# A helical minibinder against a bacterial abasic site processing protein

The target is an abasic site processing protein from Propionibacteriaceae, possibly a single domain of it. The binding site is a patch of strands and flanking loops where tryptophans lie among charged and polar side chains. The binder is a 68-residue helical protein that meets it mainly through helix 2. All structures and binding effects described here are computed, not measured.

Target sequence: MCSRYGLDATVEDLTGIFEIDLIGDGVPAPLPEARPTDAVPVVLESEQAPGRRLEAARWNLARPGQKELRRTGPPLINVRAETLAGKFGWAVQRRRCLIPATGYWEWTGPKGARQPYFFQGPDLLAFAGVYSWWRDPAKDDVDPSRWVLTAALLTMDAVDRLATIHDRNPVMLPADAWDDWLDPTALGTQALVEAAVREGRGVAERLDFAPVPRLG

Starting binder: MPRRRRTPEEQQAFYDQLAARFARKARELGVAQAALLLIREFDAADEEGLTKEEKAAYRRVLAWLRSQ

Predicted structure:
């Protein structure tokens, strides 16, 4: 599924687009090619303080009680919207985010000859996502570096046009849906997730995509 | 393990230690950056569950930082 995306926007661009109030340290923007486990920009709000924040998050969602940041097996970079509240309710209830992207890559074709395609819209994309904080057990209880923000993006069944390349696409929210998705005081139920999927269909349907040279 | 309520002295110590850490951050990094770090710690720590008294201490320090 979506495991590679790019972001041409600067921190200043993102601040304007998303109306950011607070900017965290080390936000990696622009980010020409984001890969699983990279630090990536995320937009979030939390109940603890008013204001929309732009933060750096590791693209590999950590589960509650996870002992090591790196998991055995594949990193948790995306979550299926269809089962999100059941499997990741601990995150989606109040820890929702947006992940900005200029566009993303998907591969299709036979093993050993896969063709990458790049998907992009007329405007900057905002993937719906969820976040969680991971606590490093090797750090003492006053070390601020003991907390690592982690995130994963949501996927849905691909809209018809995109399904010719891959059977899933990211949930990409239009700007008028960002406030509701980010609102930490609204309980994240499966109904809220399904509404986000419906809002994202129009964005997915308007994407352009084309084959591109292999990334390497 | 069940959490017992802190005595007033223990709660004051919790607040004092938190305030001292973030007053130092404000001197080192500026008030705006210290407030951001406090918000991040508050968010992160509450994933593990903070008591009402601990949340109150975080809110009190945040209010103090923002009044600077």

Each mutant is made from the best design so far and compared with it.

## The middle of helix 2

The first change is F42M, at a binder phenylalanine that rests against the target's Gln48. The mutant comes out behind in the prediction. It cannot be placed reliably on the target, so its contacts are unknown, but a flat ring may cover the glutamine better than a flexible methionine does.

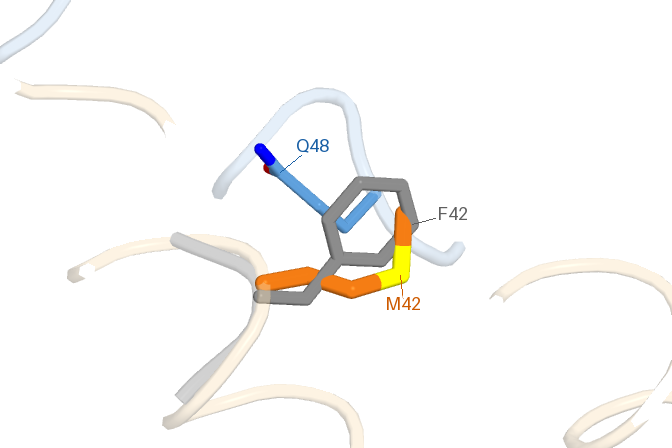
F42M beside the target's Gln48, with the old side chain gray, the new one orange and target residues blue. Here and below, any dashes link polar atoms that lie close in one sampled model; the text goes by what most predictions agree on, which may be fewer bonds.

Next come R40W and D43N together. The binder's Arg40 forms a salt bridge with the target's Glu55 and lies against Trp133, while its Asp43 pairs with Arg53, hydrogen-bonds to Ser46 and touches Gln48 and Trp133. Predicted affinity is much lower, and the docking becomes uncertain. Both changes remove a charge that had a partner, and one adds considerable bulk, so either could be responsible.

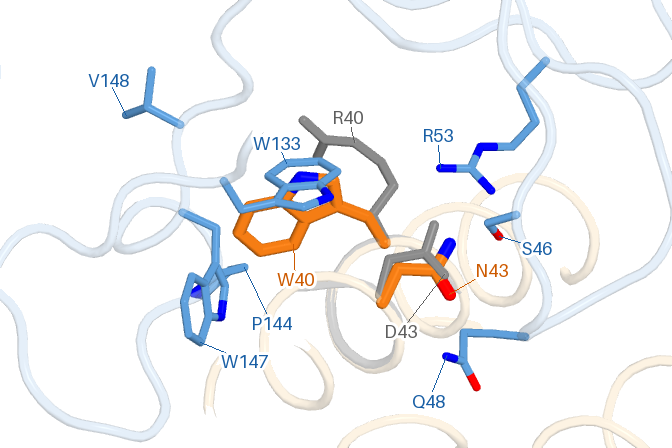
R40W and D43N laid onto the earlier pose, with target residues including Ser46, Arg53 and Trp133.

Another mutant combines R40Q with A45L, altering that same arginine and a binder alanine that only grazes the target's Trp147. The calculation favors the pair, and both changes are carried forward. Gln40 hydrogen-bonds to Glu55 and stays against Trp133, and Leu45 now reaches Trp147 properly, although the binder's Asp43 loses touch with Gln48. Keeping a polar partner for Glu55 while covering more of the indole plausibly explains the gain, but this mutant cannot apportion it.

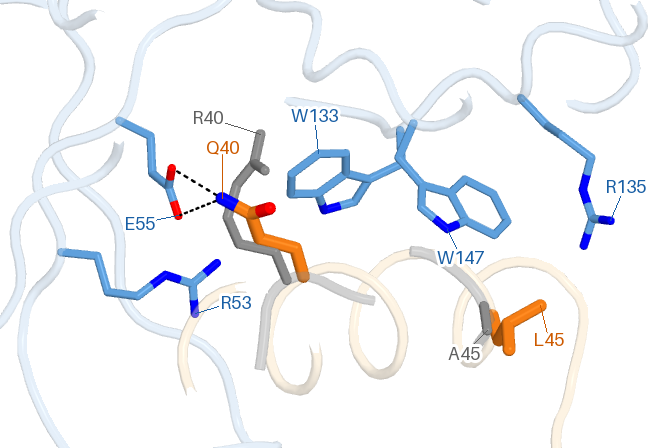
R40Q and A45L, with target residues including Glu55, Trp133 and Trp147.

## The ends of the helix 2 contact face

L36E replaces a binder leucine that sits on the target's loop at Leu22 and Gly24. It is computed to be strongly unfavorable, and no dependable binding mode emerges. The likely problem is that a nonpolar contact gives way to a carboxylate near the target's acidic Asp25 and Glu55.

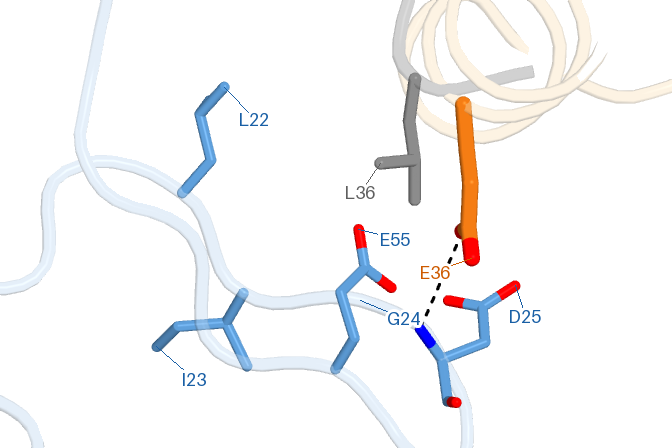
L36E, with the target's Leu22 to Asp25 loop and Glu55.

L36D changes the same leucine, this time alongside Q40L, at the binder glutamine that engages the target's Glu55 and Trp133. This mutant falls far behind in the prediction, again without a clear placement. Aspartate probably shares glutamate's difficulty, and leucine cannot hydrogen-bond to Glu55, but the two effects are not separable here.

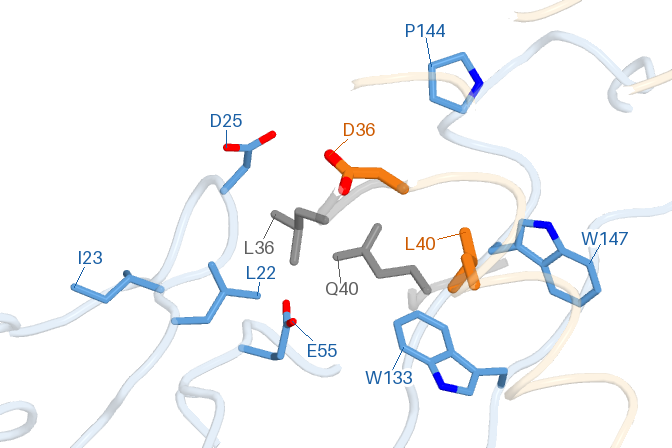
L36D and Q40L, with target residues including Leu22, Asp25, Glu55 and Trp133.

Toward the other end of the helix is E47Q. The binder's Glu47 lies against the target's Arg95, Ser132 and Trp133, making a salt bridge with the arginine and hydrogen bonds to the serine and the tryptophan's backbone. Predicted affinity is higher, and Gln47 joins the best design so far. It gives up the salt bridge but keeps the hydrogen bonds and still touches Arg95 and Trp133. The contacts alone do not explain the gain; perhaps a neutral amide costs less to strip of water than a carboxylate.

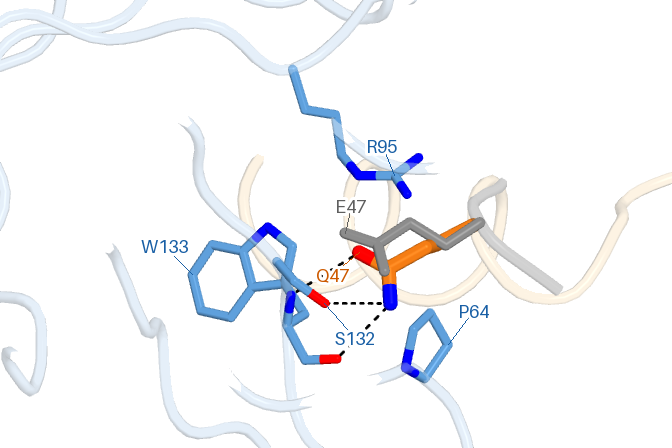
E47Q, with the target's Pro64, Arg95, Ser132 and Trp133.

L37F enlarges a binder residue that just brushes the target's Pro144. The calculation disfavors it. The phenylalanine makes no lasting contact with the target, so the added bulk apparently buys nothing, though the loss itself has no obvious explanation.

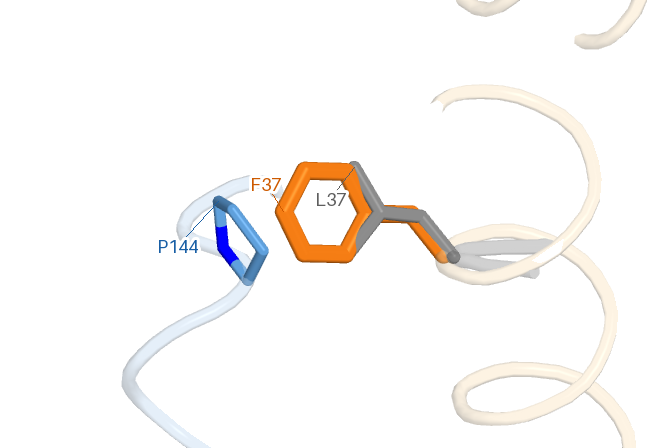
L37F, with the target's Pro144.

Q40L now appears alone, replacing the binder's hydrogen-bond partner for Glu55, which also touches Trp133. Predicted affinity drops sharply. Leu40 contacts both Trp133 and Trp147 of the target, but the bond to Glu55 is gone. Elsewhere, the binder's Leu36 leaves Gly24, its Glu41 loses a salt bridge with Arg146, and its Asp46 comes near the target's similarly charged Glu47. Extra hydrophobic contact seems a poor exchange for leaving Glu55 without its partner.

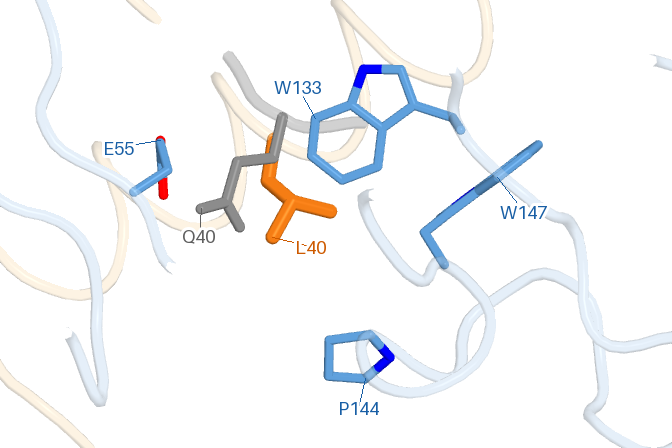
Q40L, with the target's Glu55, Trp133, Pro144 and Trp147.

L36Q and L45Y change the binder leucines resting on the target's Gly24 and Trp147, respectively. The combination is strongly disfavored by the calculation. Both new side chains keep those neighbors, and the binder's Glu48 gains contact with Arg135, but the bridge from its Glu41 to Arg146 disappears. Glutamine may be too polar for the loop, or tyrosine too large beside the tryptophan; this mutant cannot say which.

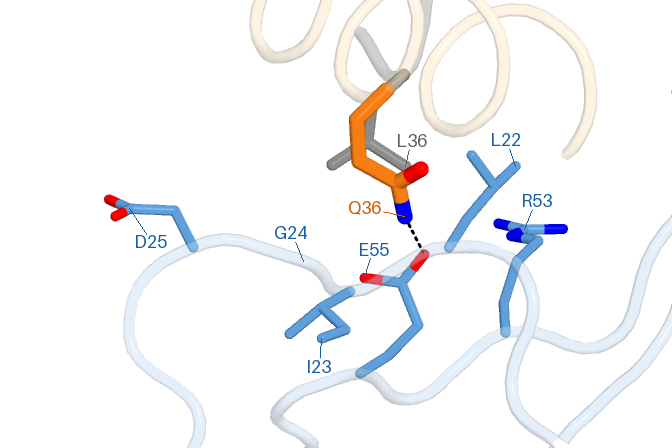
L36Q, with the target's Leu22 to Asp25 loop, Arg53 and Glu55.

## The target's tryptophans and its Gln48 loop

A44I and D46F are made together. The binder's Ala44 sits against the target's Trp133 and Trp147, and its Asp46 touches and hydrogen-bonds to Gln48. The pair comes out far behind in the prediction, with no trustworthy docking. A branched isoleucine could crowd the tryptophans, and phenylalanine cannot make the hydrogen bond, so both are suspects.

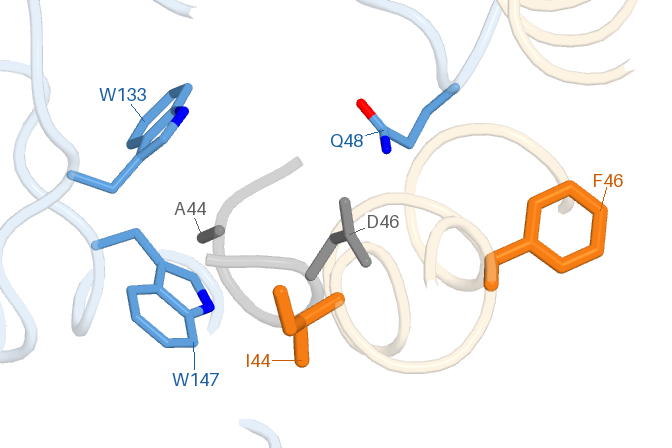
A44I and D46F laid onto the earlier pose, with the target's Gln48, Trp133 and Trp147.

On helix 3, L62R replaces a binder leucine that contacts the target's Ala49. Predicted affinity is far lower. The arginine finds no consistent partner on the target, and the binder shifts position. The leucine probably supplies a nonpolar support that a long, charged side chain cannot.

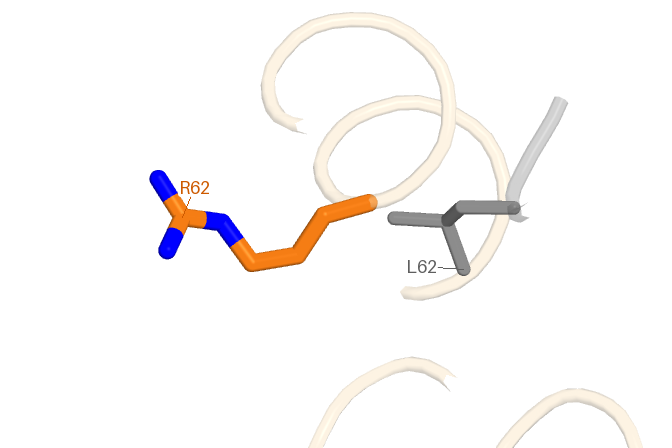
L62R, with the earlier binder laid onto the new pose and no target residue close enough to draw.

A44G removes the binder's methyl group from beside the target's Trp133 and Trp147. This is computed to be favorable, and the glycine is retained. Gly44 itself hardly meets either ring, but other binder residues gain: Glu41 reaches Trp147, Glu48 settles against Arg135, and Arg21 hydrogen-bonds to the backbone of Val142. Gln47 does lose its hydrogen bond to Ser132. Glycine usually destabilizes a helix, but here it may let the helix seat more closely, which would also fit the result with isoleucine.

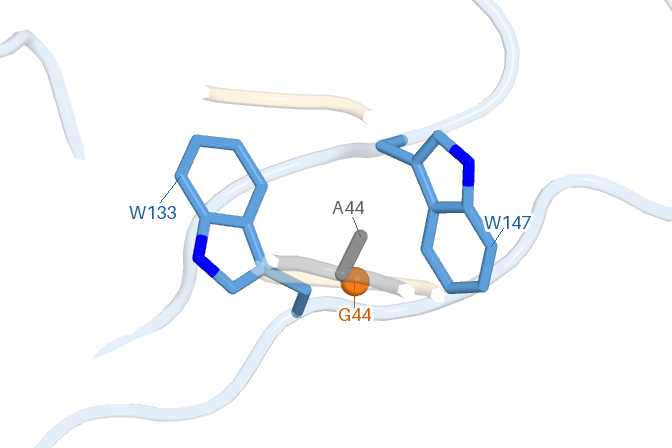
A44G, with the target's Trp133 and Trp147.

F42Y adds a hydroxyl to the binder ring lying on the target's Gln48. Predicted affinity is essentially unchanged, so Phe42 stays. Tyrosine makes the same contact. Taken with the methionine mutant, this suggests that the ring matters and the hydroxyl does not.

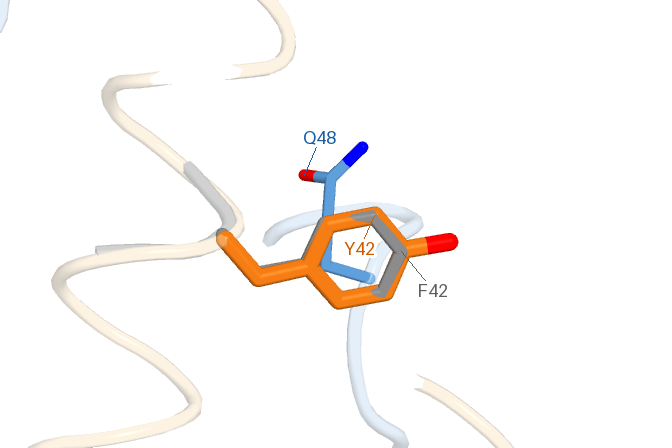
F42Y, with the target's Gln48.

## Around the target's Glu55, Arg146 and Gln48

Q40R restores the binder's original arginine in place of the glutamine that hydrogen-bonds to the target's Glu55 and touches Trp133. It comes out level in the prediction, and Gln40 remains. Arg40 forms salt bridges with Asp25 and Glu55 and keeps the Trp133 contact, while the binder's Leu36 regains Leu22. Either long hydrogen-bond donor appears to serve. That hints that A45L drove the earlier paired gain, although the surrounding residues have changed since.

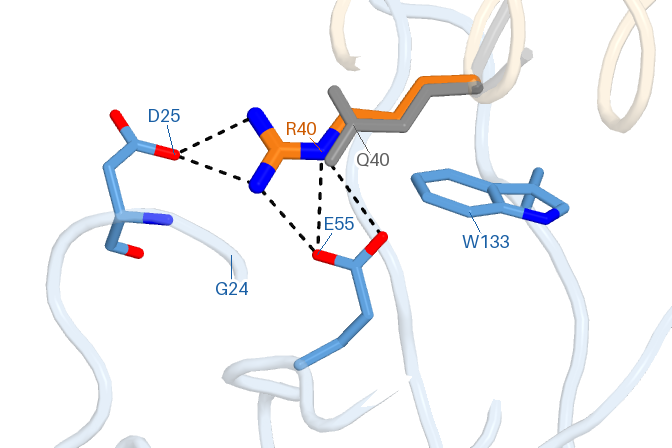
Q40R, with the target's Gly24, Asp25, Glu55 and Trp133.

E41W replaces the binder glutamate that pairs with the target's Arg146 and lies against Trp147. The calculation strongly disfavors it and cannot settle on a bound arrangement. Losing the charge pair and forcing a large ring into that space are both plausible causes.

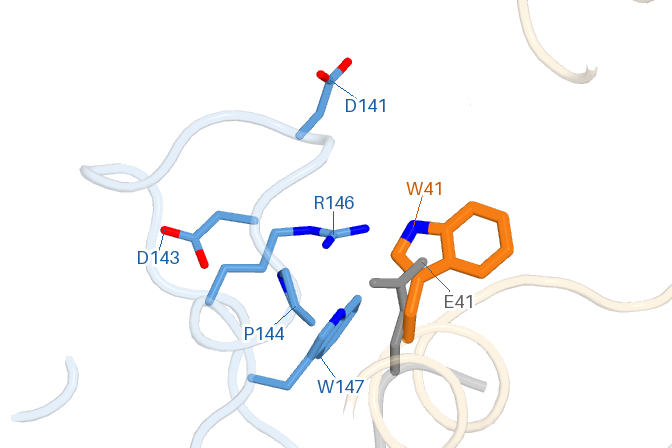
E41W laid onto the earlier pose, with target residues including Pro144, Arg146 and Trp147.

A19Y, at a helix 1 position with no regular target contact, is combined with Q40R, at the binder's partner for Glu55 and Trp133. The calculation finds little difference, and neither change is kept. Tyr19 also fails to engage the target, while Arg40 again bridges Asp25 and Glu55. The binder's Gln33 and Leu36 gain contacts with Asp25 and Leu22, but its Arg21, Lys25 and Glu41 lose interactions with Val142, Pro144 and Arg146, respectively. These shifts may roughly cancel.

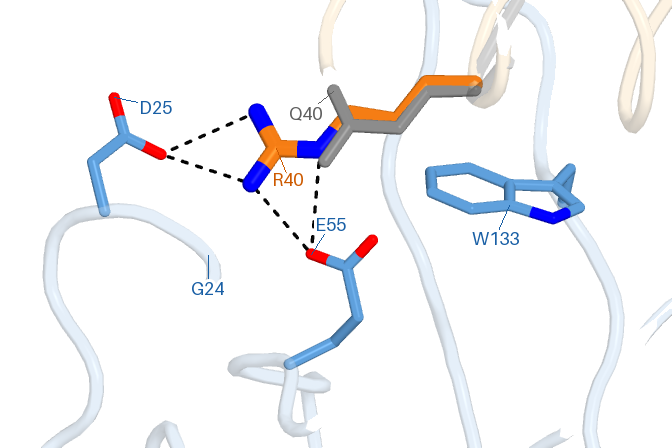
Q40R in the mutant also carrying A19Y, with the target's Gly24, Asp25, Glu55 and Trp133.

D46E lengthens the binder acid that touches and hydrogen-bonds to the target's Gln48. It is computed to be about neutral, so Asp46 stays. Glu46 keeps the contact without the hydrogen bond, and the binder's Asp43 now bonds to Gln48 instead, which may compensate.

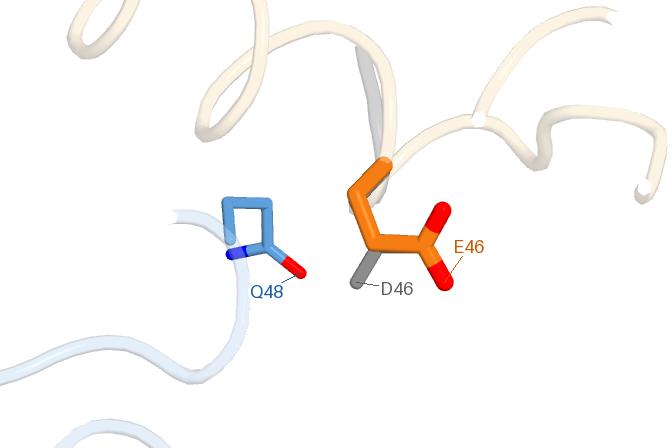
D46E, with the target's Gln48.

## The interface as a whole

The best design overall carries R40Q, A44G, A45L and E47Q. Its predicted affinity is much higher than that of the starting binder, and its interface is modelled with confidence.

Final binder: MPRRRRTPEEQQAFYDQLAARFARKARELGVAQAALLLIQEFDGLDQEGLTKEEKAAYRRVLAWLRSQ

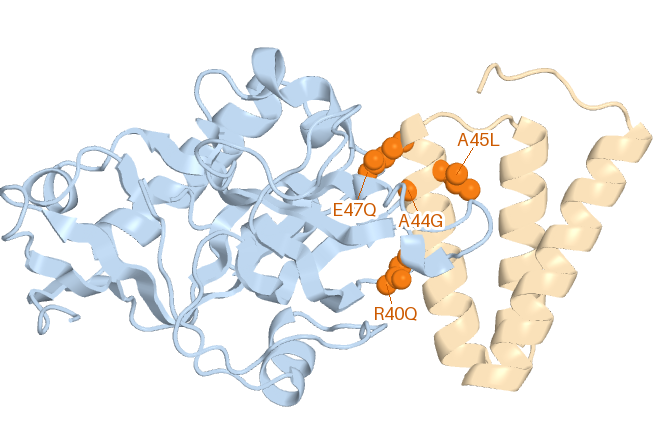
The final complex, with the target pale blue, the binder pale orange and side chains that differ from the start as orange spheres.

The predictions favor a helix lying close against the target's Trp133 and Trp147, with glycine at binder position 44 and leucine at 45. Around that center they favor glutamine or arginine at 40 for the target's Glu55, glutamate at 41 for Arg146, and neutral glutamine at 47 beside Arg95 and the Trp133 backbone. The binder's Asp43 and Glu48 pair with Arg53 and Arg135 in the final model, though neither was changed alone.

At the edges, the predictions favor leucine at binder position 36 on the Gly24 loop, leucine at 62 near Ala49, and an aromatic ring at 42 against Gln48, with either acid tolerated at 46. They argue against an acid at 36, leucine at 40, large rings at 37 or 41, arginine at 62 and, less directly, bulk at 44. Added salt bridges or hydrophobic surface do not by themselves raise predicted affinity here; the calculation seems to reward a close fit that keeps the target's polar groups partnered.